Reading a computed binder campaign against RNA polymerase sigma-24

The target is RNA polymerase subunit sigma-24, a bacterial protein of the family that directs RNA polymerase to particular promoters. The binder is a minibinder of 86 residues, changed a few residues at a time, with each mutant compared with the best design so far. Nothing described here was made or tested in a laboratory: the structures and the binding effects are all predictions.

Target sequence: MIREFLKGNQSSFNRLVLKYQNKIFNLCYRMLGDQAEAEDVAQDVFVTLFRSVKTFRGDSLFSTWVFRITVNHCKNRLKYLTRRNYFRTQSLDQPLPTEEGEVTPDVEDDGETPEEILVTSEIQDLIQRKIGELDEEHRTAIVLRDIQGLSYQEIADILHLKEGTVKSRIHRARLELKEKLEREGKF

Starting binder sequence: EELIKIAIKLAAKSGKPFKFKHKNKEFKAYPLLNFDNELVIIVFPDDDDDDDYDDDDDDDEDEAYEEVLKEVLEQLKELAEELLKQ

Backbone model:
Amino acid sequence: MIREFLKGNQSSFNRLVLKYQNKIFNLCYRMLGDQAEAEDVAQDVFVTLFRSVKTFRGDSLFSTWVFRITVNHCKNRLKYLTRRNYFRTQSLDQPLPTEEGEVTPDVEDDGETPEEILVTSEIQDLIQRKIGELDEEHRTAIVLRDIQGLSYQEIADILHLKEGTVKSRIHRARLELKEKLEREGKF
Amino acid sequence: EELIKIAIKLAAKSGKPFKFKHKNKEFKAYPLLNFDNELVIIVFPDDDDDDDYDDDDDDDEDEAYEEVLKEVLEQLKELAEELLKQ
């Protein structure tokens, strides 16, 4: 698959997208906390992968290279969003958006009851909000380790850190997330 | 799939994380569902005691974390299987 992609085969690129799509999107979502932003960044990541695959030297695992590109895109997006929110706060003359977009009812409700789905979403949303309250460095470490399941060495390669620094950062990130979750009174 | 959904429902209905002990350390575990229905479990030390503090034995801590993760996954699978029999 990767070798055929390097030969410019579009079908091989589509298979690569399918293989990594969920992992890249999950990483973006956990970093950004917004589905629309995560979709935008994930698309940008795949564009970068498509343009840059010929420069992949094999110095690292291909997955490490993919995650490195993804993390870099997420960090840049966070910087952009932080700067944009600063300017938007100073310019609050825009009206509230109206609900003019067509709202199509969700028709796939043959599965679980809405009540059970709603409760599950609330817990996941809470956890995601507390992840989003972490410092960027702590958030990145815990997302790569505990959500993506990467080894300490893989994370060290992605972040250009010593393994010992990765381990201590993950430890501190876990403690911070634990404290934030416990303050909600449910944990 | 079905087991994952049941595990998430159990965690949500309890409103509390799973608590357990491993090698005299207490841990909490929080299940989280990724978009491809992959179950991910975030595990924390429950007591923030000082003896776990900066002990330089990173390999032992990592091994304990992985063993805890396996136990939590097995407990979730057992609970899900029992719930499915209802």

The site on the target is almost entirely helical. It offers greasy and aromatic side chains, among them F25, Y29, I123, I127, I147, Y152, L177 and L181, with F187 in a loop. Between them sit many basic residues, including R30, R145, K167, R174 and K178, and a few acids such as D146 and E182. For the starting binder, the model could not settle on a placement against this surface, so at first there are no trustworthy contacts to discuss.

The first mutant carried I41P + V43A, both in the binder's third strand. Neither old residue had a dependable contact. Predicted binding was reduced, and the starting design stayed in place. The new residues had no settled contacts either, so the interface explains nothing here; proline often disrupts strands, which may have contributed.

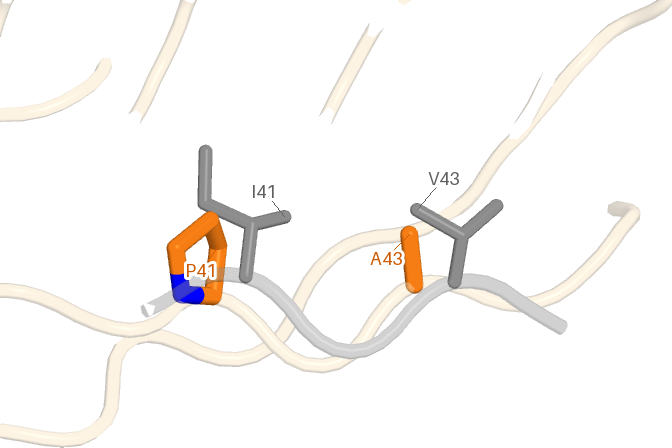
I41P and V43A in close-up, old side chains gray and new ones orange; target residues would be blue, but none is close enough to be drawn. Dashes in these pictures mark polar contacts in a single prediction; the text follows the consensus of the predictions, so the two can differ.

The next mutant, again built on the starting design, combined K9I in the first helix, F44E in the third strand and D58S in the second helix. None of the three old residues had a reliable contact. This mutant was predicted to bind more weakly and was set aside. With no settled pose before or after, the contacts cannot say which edit mattered.

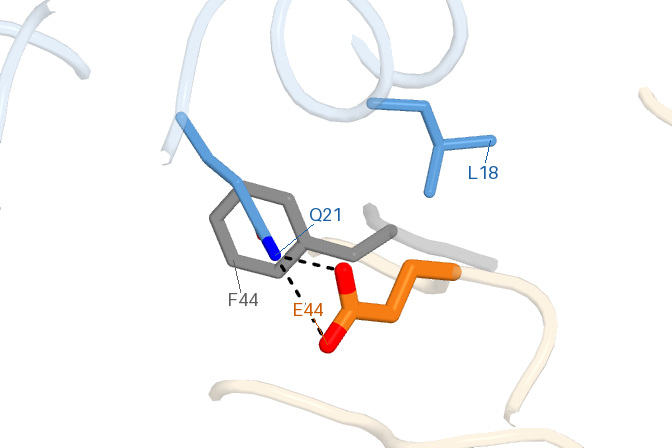
F44E, with the old binder laid onto the new pose, near target residues L18 and Q21.

Then came D58Y + L69R, both in the binder's second helix, replacing an acid and a leucine that had no dependable contacts. Predicted binding was improved by a large margin, and both edits were carried forward. The pose was now confident. Y58 packed against the target's K167, S168 and H171, and its backbone hydrogen-bonded to Y152. R69 formed a salt bridge with the target's D146, though it also sat near the like-charged R174. A broad aromatic ring and a charge opposite to D146 plausibly suit this surface, but the two edits arrived together and cannot be ranked.

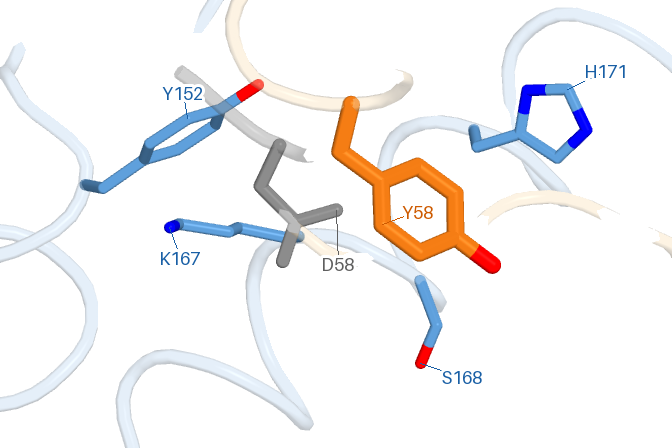
D58Y beside target residues Y152, K167, S168 and H171.

With a pose to work from, the following mutant took Y30E + I41T. Y30, in the second strand, packed on the target's I127 and F187, while I41, in the third, only grazed D146. The edits together were predicted to be very harmful, so neither was kept. The confident placement was gone, leaving no new contacts to read. An acid is a likely poor substitute for an aromatic ring between two greasy residues, though I41T may have played a part.

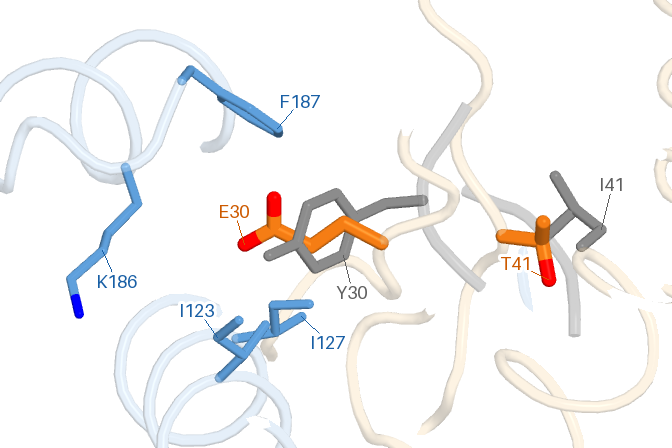
Y30E and I41T, with the variant laid onto the earlier design's pose, near target residues I123, I127, K186 and F187.

Another mutant changed Y30 again, in the set Y30R + L32N + Y58G. L32, also in the second strand, packed on the target's R30 and I127; the binder's Y30 and Y58 had the contacts already described. Predicted binding was far weaker, and the best design so far was unchanged. Once more the model found no settled placement. Three packing side chains had been replaced by charged, polar or minimal ones, which probably cost greasy contact, but the shares cannot be divided.

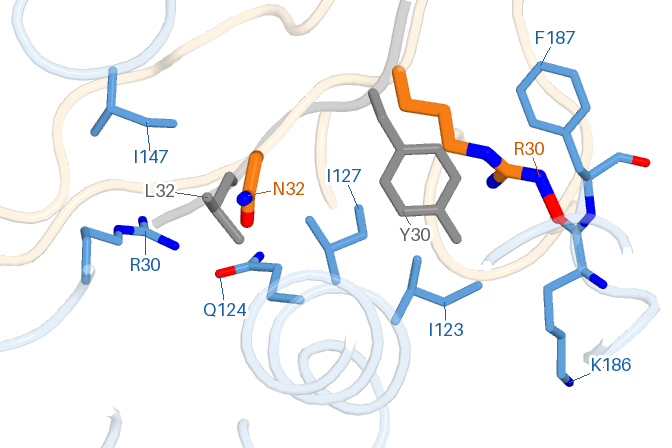
Y30R and L32N near target residues R30, I123, Q124, I127, I147, K186 and F187.

The mutant after that held F35M + E66R. F35, in a loop, packed on the target's F25 and made a backbone hydrogen bond to N26. E66, in the second helix, packed on R145 and formed a salt bridge with it. Predicted binding was about unchanged, and neither edit was adopted. M35 kept the contact with F25 and the backbone bond, and added packing on Y29. R66 now faced R145 with the same charge, while the binder's D48 was no longer close to the like-charged E182. These gains and losses may simply have offset one another.

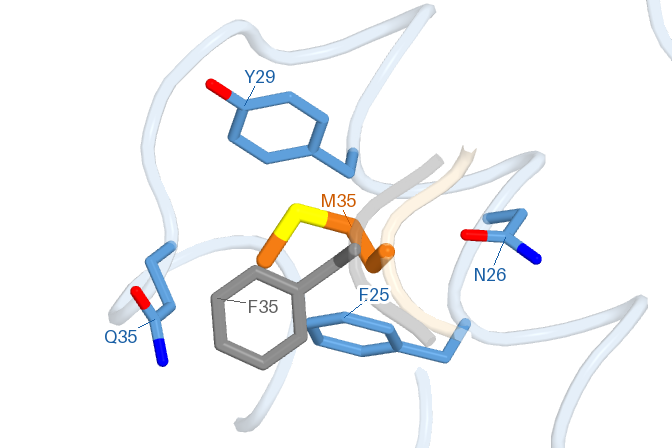
F35M near target residues F25, N26, Y29 and Q35.

L32S + D48E came next. L32 packed on the target's R30 and I127, and D48, in a loop, formed a salt bridge with K178 while lying near the like-charged E182. This pair was predicted to be very harmful, and the earlier residues stayed. The pose lost its confidence, so no replacement contacts can be described. Serine is smaller and more polar than leucine, a likely handicap beside I127, but D48E cannot be cleared of blame.

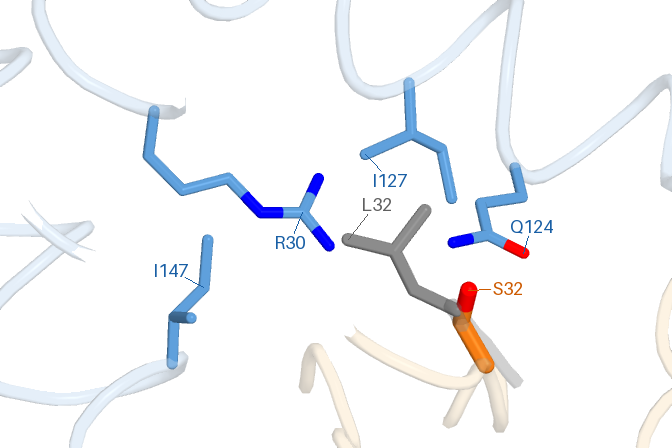
L32S near target residues R30, Q124, I127 and I147.

Position 30 returned in Y30W + F35M, which exchanged the ring on I127 and F187 for a larger one and repeated the methionine at the loop position. The pair was predicted to be harmless, neither better nor worse, and was not carried forward. W30 packed on the same two target residues. M35 kept its backbone bond to N26 and packed on Y29 rather than F25. Tryptophan preserves the aromatic, greasy character of tyrosine, which probably explains why it was tolerated.

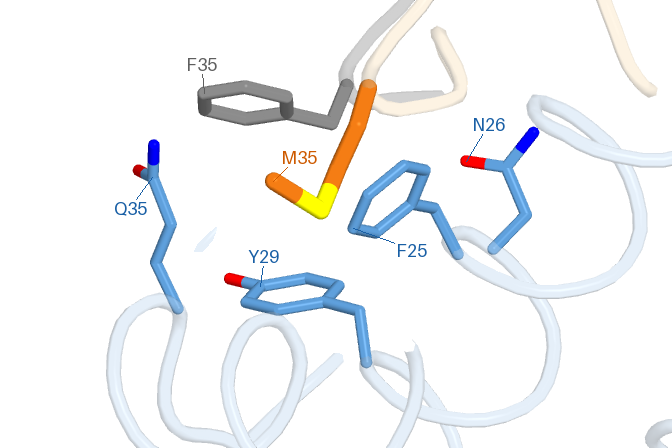
F35M near target residues F25, N26, Y29 and Q35.

A further mutant paired K28L in the second strand with P45N in a loop. K28 made only slight contact with the target's F187, and P45 gave a backbone hydrogen bond to K178. Predicted binding was essentially unchanged, so the best design so far kept both original residues. L28 had no steady contact, and N45 retained the backbone bond. With so little contact at stake at either position, a flat result is unsurprising.

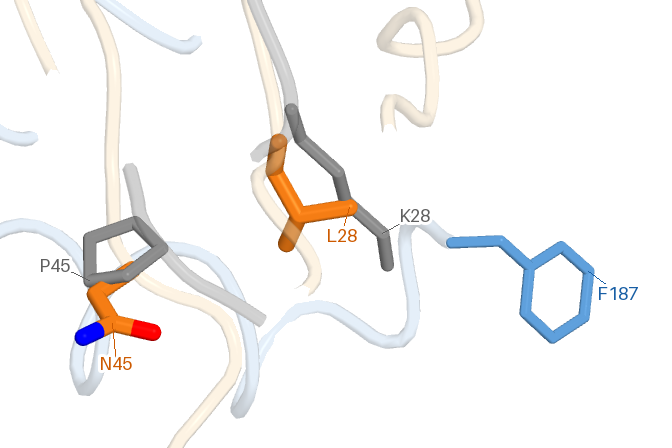
K28L and P45N, with target residue F187 drawn.

A11M + D62E followed. A11, in the first helix, had no steady target contact. D62, in the second, formed salt bridges with the target's R145 and R174 and packed on Y152. This mutant was predicted to bind more tightly, and both edits went into the new best design. M11 still touched nothing steadily, whereas E62 kept both salt bridges, added packing on R145 and gained a hydrogen bond to Y152. Glutamate's extra length may help it reach these partners, although the contacts cannot rule out a contribution from M11.

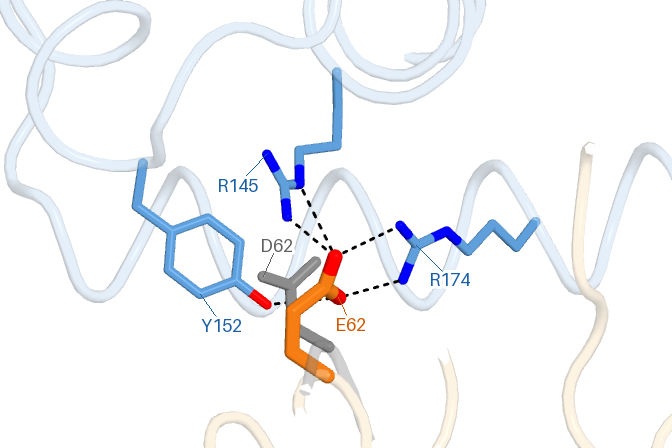
D62E near target residues R145, Y152 and R174.

The next trio was P31L + D36E + I42Y. P31, in the second strand, made a backbone hydrogen bond to the target's Q124. D36, in a loop, packed on N22 and hydrogen-bonded to N26, and I42, in the third strand, lightly touched D146 and I147. Predicted binding was greatly reduced, and none of the three was retained. With the confident pose lost, the contacts do not show which change was responsible.

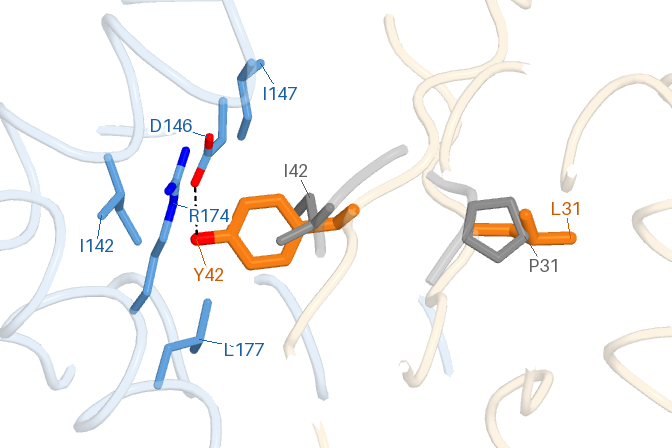
P31L and I42Y near target residues I142, D146, I147, R174 and L177.

K5R + E66Q was a quieter combination. K5, in the first helix, had no steady contact, and E66 by now only brushed the target's R145. The outcome was predicted to be about the same, and the two original residues remained. R5 still lacked a steady contact and Q66 touched R145 just as lightly. Neither change did much at the interface, which fits the result.

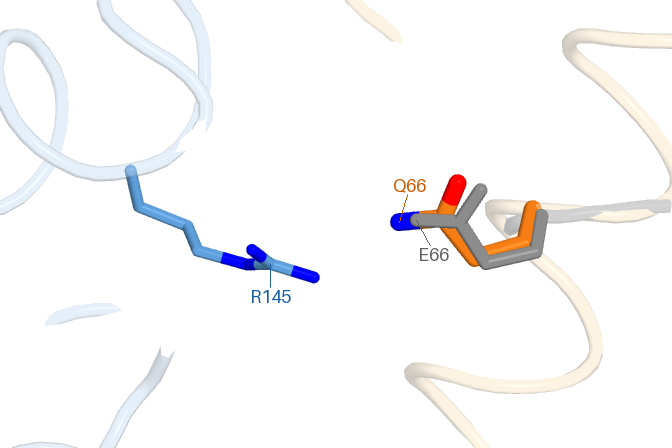
E66Q near target residue R145.

In the following mutant, P31V + Y65W, the first edit replaced the proline whose backbone bonded to Q124. The second replaced a tyrosine in the second helix that packed on the target's R174. The mutant was predicted to bind more weakly and was not adopted. W65 reached more of the target, packing on R145, D146 and R174, but V31 merely grazed Q124. Contacts made by the binder's K28, L32 and Y53 to F187, R30 and H171 also disappeared. The extra contact from tryptophan apparently did not repay those losses.

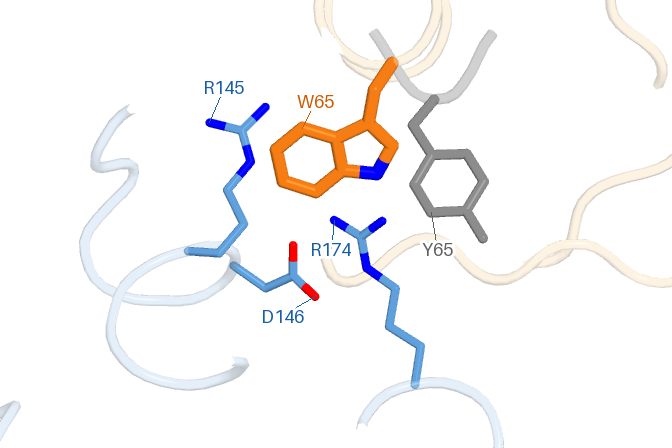
Y65W near target residues R145, D146 and R174.

Next came K5R + F35P + Y65I. K5 had no steady contact; F35 packed on the target's F25 and Y29, with a backbone hydrogen bond to N26; Y65 packed on R174. Predicted binding was improved, and all three edits joined the best design so far. P35 kept the packing on both aromatic residues but lost the bond to N26, I65 still packed on R174, and R5 stayed clear of the target. These contacts do not account for the gain, and nothing separates the effects of F35P and Y65I.

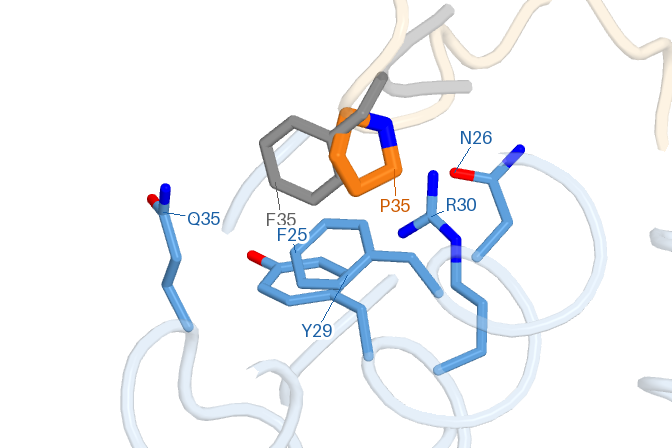
F35P near target residues F25, N26, Y29, R30 and Q35.

I8R + E62D was built on that design. I8, in the first helix, had no steady contact, while E62 held its salt bridges to R145 and R174 and its hydrogen bond and packing on Y152. Together the edits were predicted to be harmful, and E62 and I8 stayed. R8 gained a salt bridge with the target's E112, and D62 kept both of its own, but the hydrogen bond to Y152 was lost. The pose also shifted, costing P45 its packing on R174 and L175. The shorter acid may reach Y152 less well, yet the shift leaves the cause uncertain.

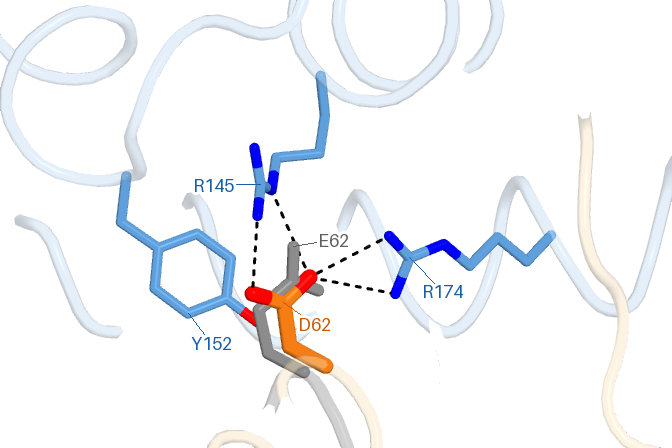
E62D near target residues R145, Y152 and R174.

The last mutant held S14L + L33Q + F44D. S14, in the first helix, scarcely met the target's T120; L33, in the second strand, made backbone hydrogen bonds to R30 and Q124; F44 packed on R174, L177, K178 and L181. Predicted binding was reduced, and the best design so far stood. Q33 kept both backbone bonds and L14 had no steady contact, but D44 packed only on K178. Losing a large greasy ring beside two leucines is a plausible reason.

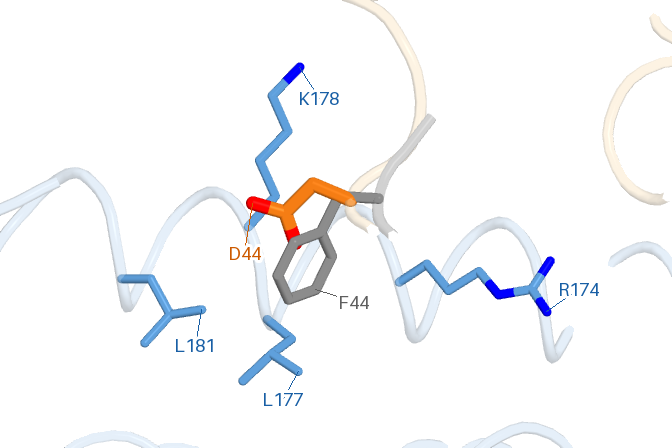
F44D near target residues R174, L177, K178 and L181.

The overall best is therefore the design that gained K5R + F35P + Y65I, on top of D58Y + L69R and A11M + D62E. It is predicted to bind far more tightly than the starting binder, with a confident interface.

Final binder sequence: EELIRIAIKLMAKSGKPFKFKHKNKEFKAYPLLNPDNELVIIVFPDDDDDDDYDDDDYDDEEEAIEEVRKEVLEQLKELAEELLKQ

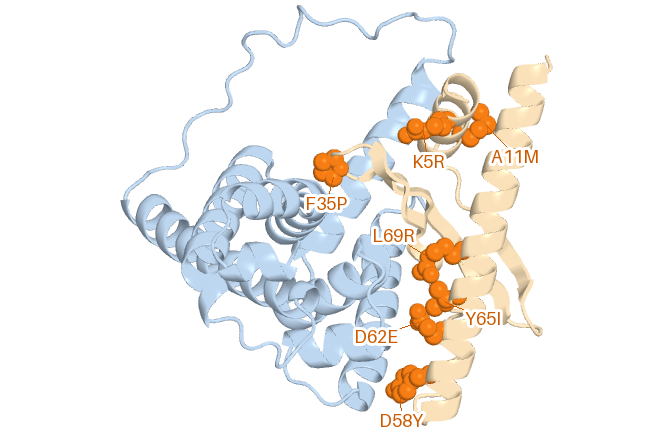
The whole final complex, target pale blue and binder pale orange, with the side chains that differ from the start as orange spheres.

What does this target want from a binder? The predictions favor a greasy second strand: an aromatic residue at 30, where tyrosine and tryptophan both served, and leucine at 32, facing I127. Charged residues at 30 and polar ones at 32 appeared only in mutants that fared far worse, though always with other edits. Proline at 31 is worth keeping, since leucine and valine there both came with losses. At 44, a large greasy ring looks right for L177 and L181, and both acids tried there accompanied weaker predictions.

On the second helix, the predictions favor tyrosine at 58, arginine at 69 facing D146, and an acid at 62 facing R145 and R174, with glutamate ahead of aspartate in both comparisons, each shared with another edit. Position 65 took isoleucine in the best design, and tryptophan's wider contact brought no clear benefit. Position 35 is forgiving, and 66 accepted either charge or none without a visible change. The main things to avoid are polar or charged replacements where the binder meets greasy residues, and judging an edit by its number of contacts alone.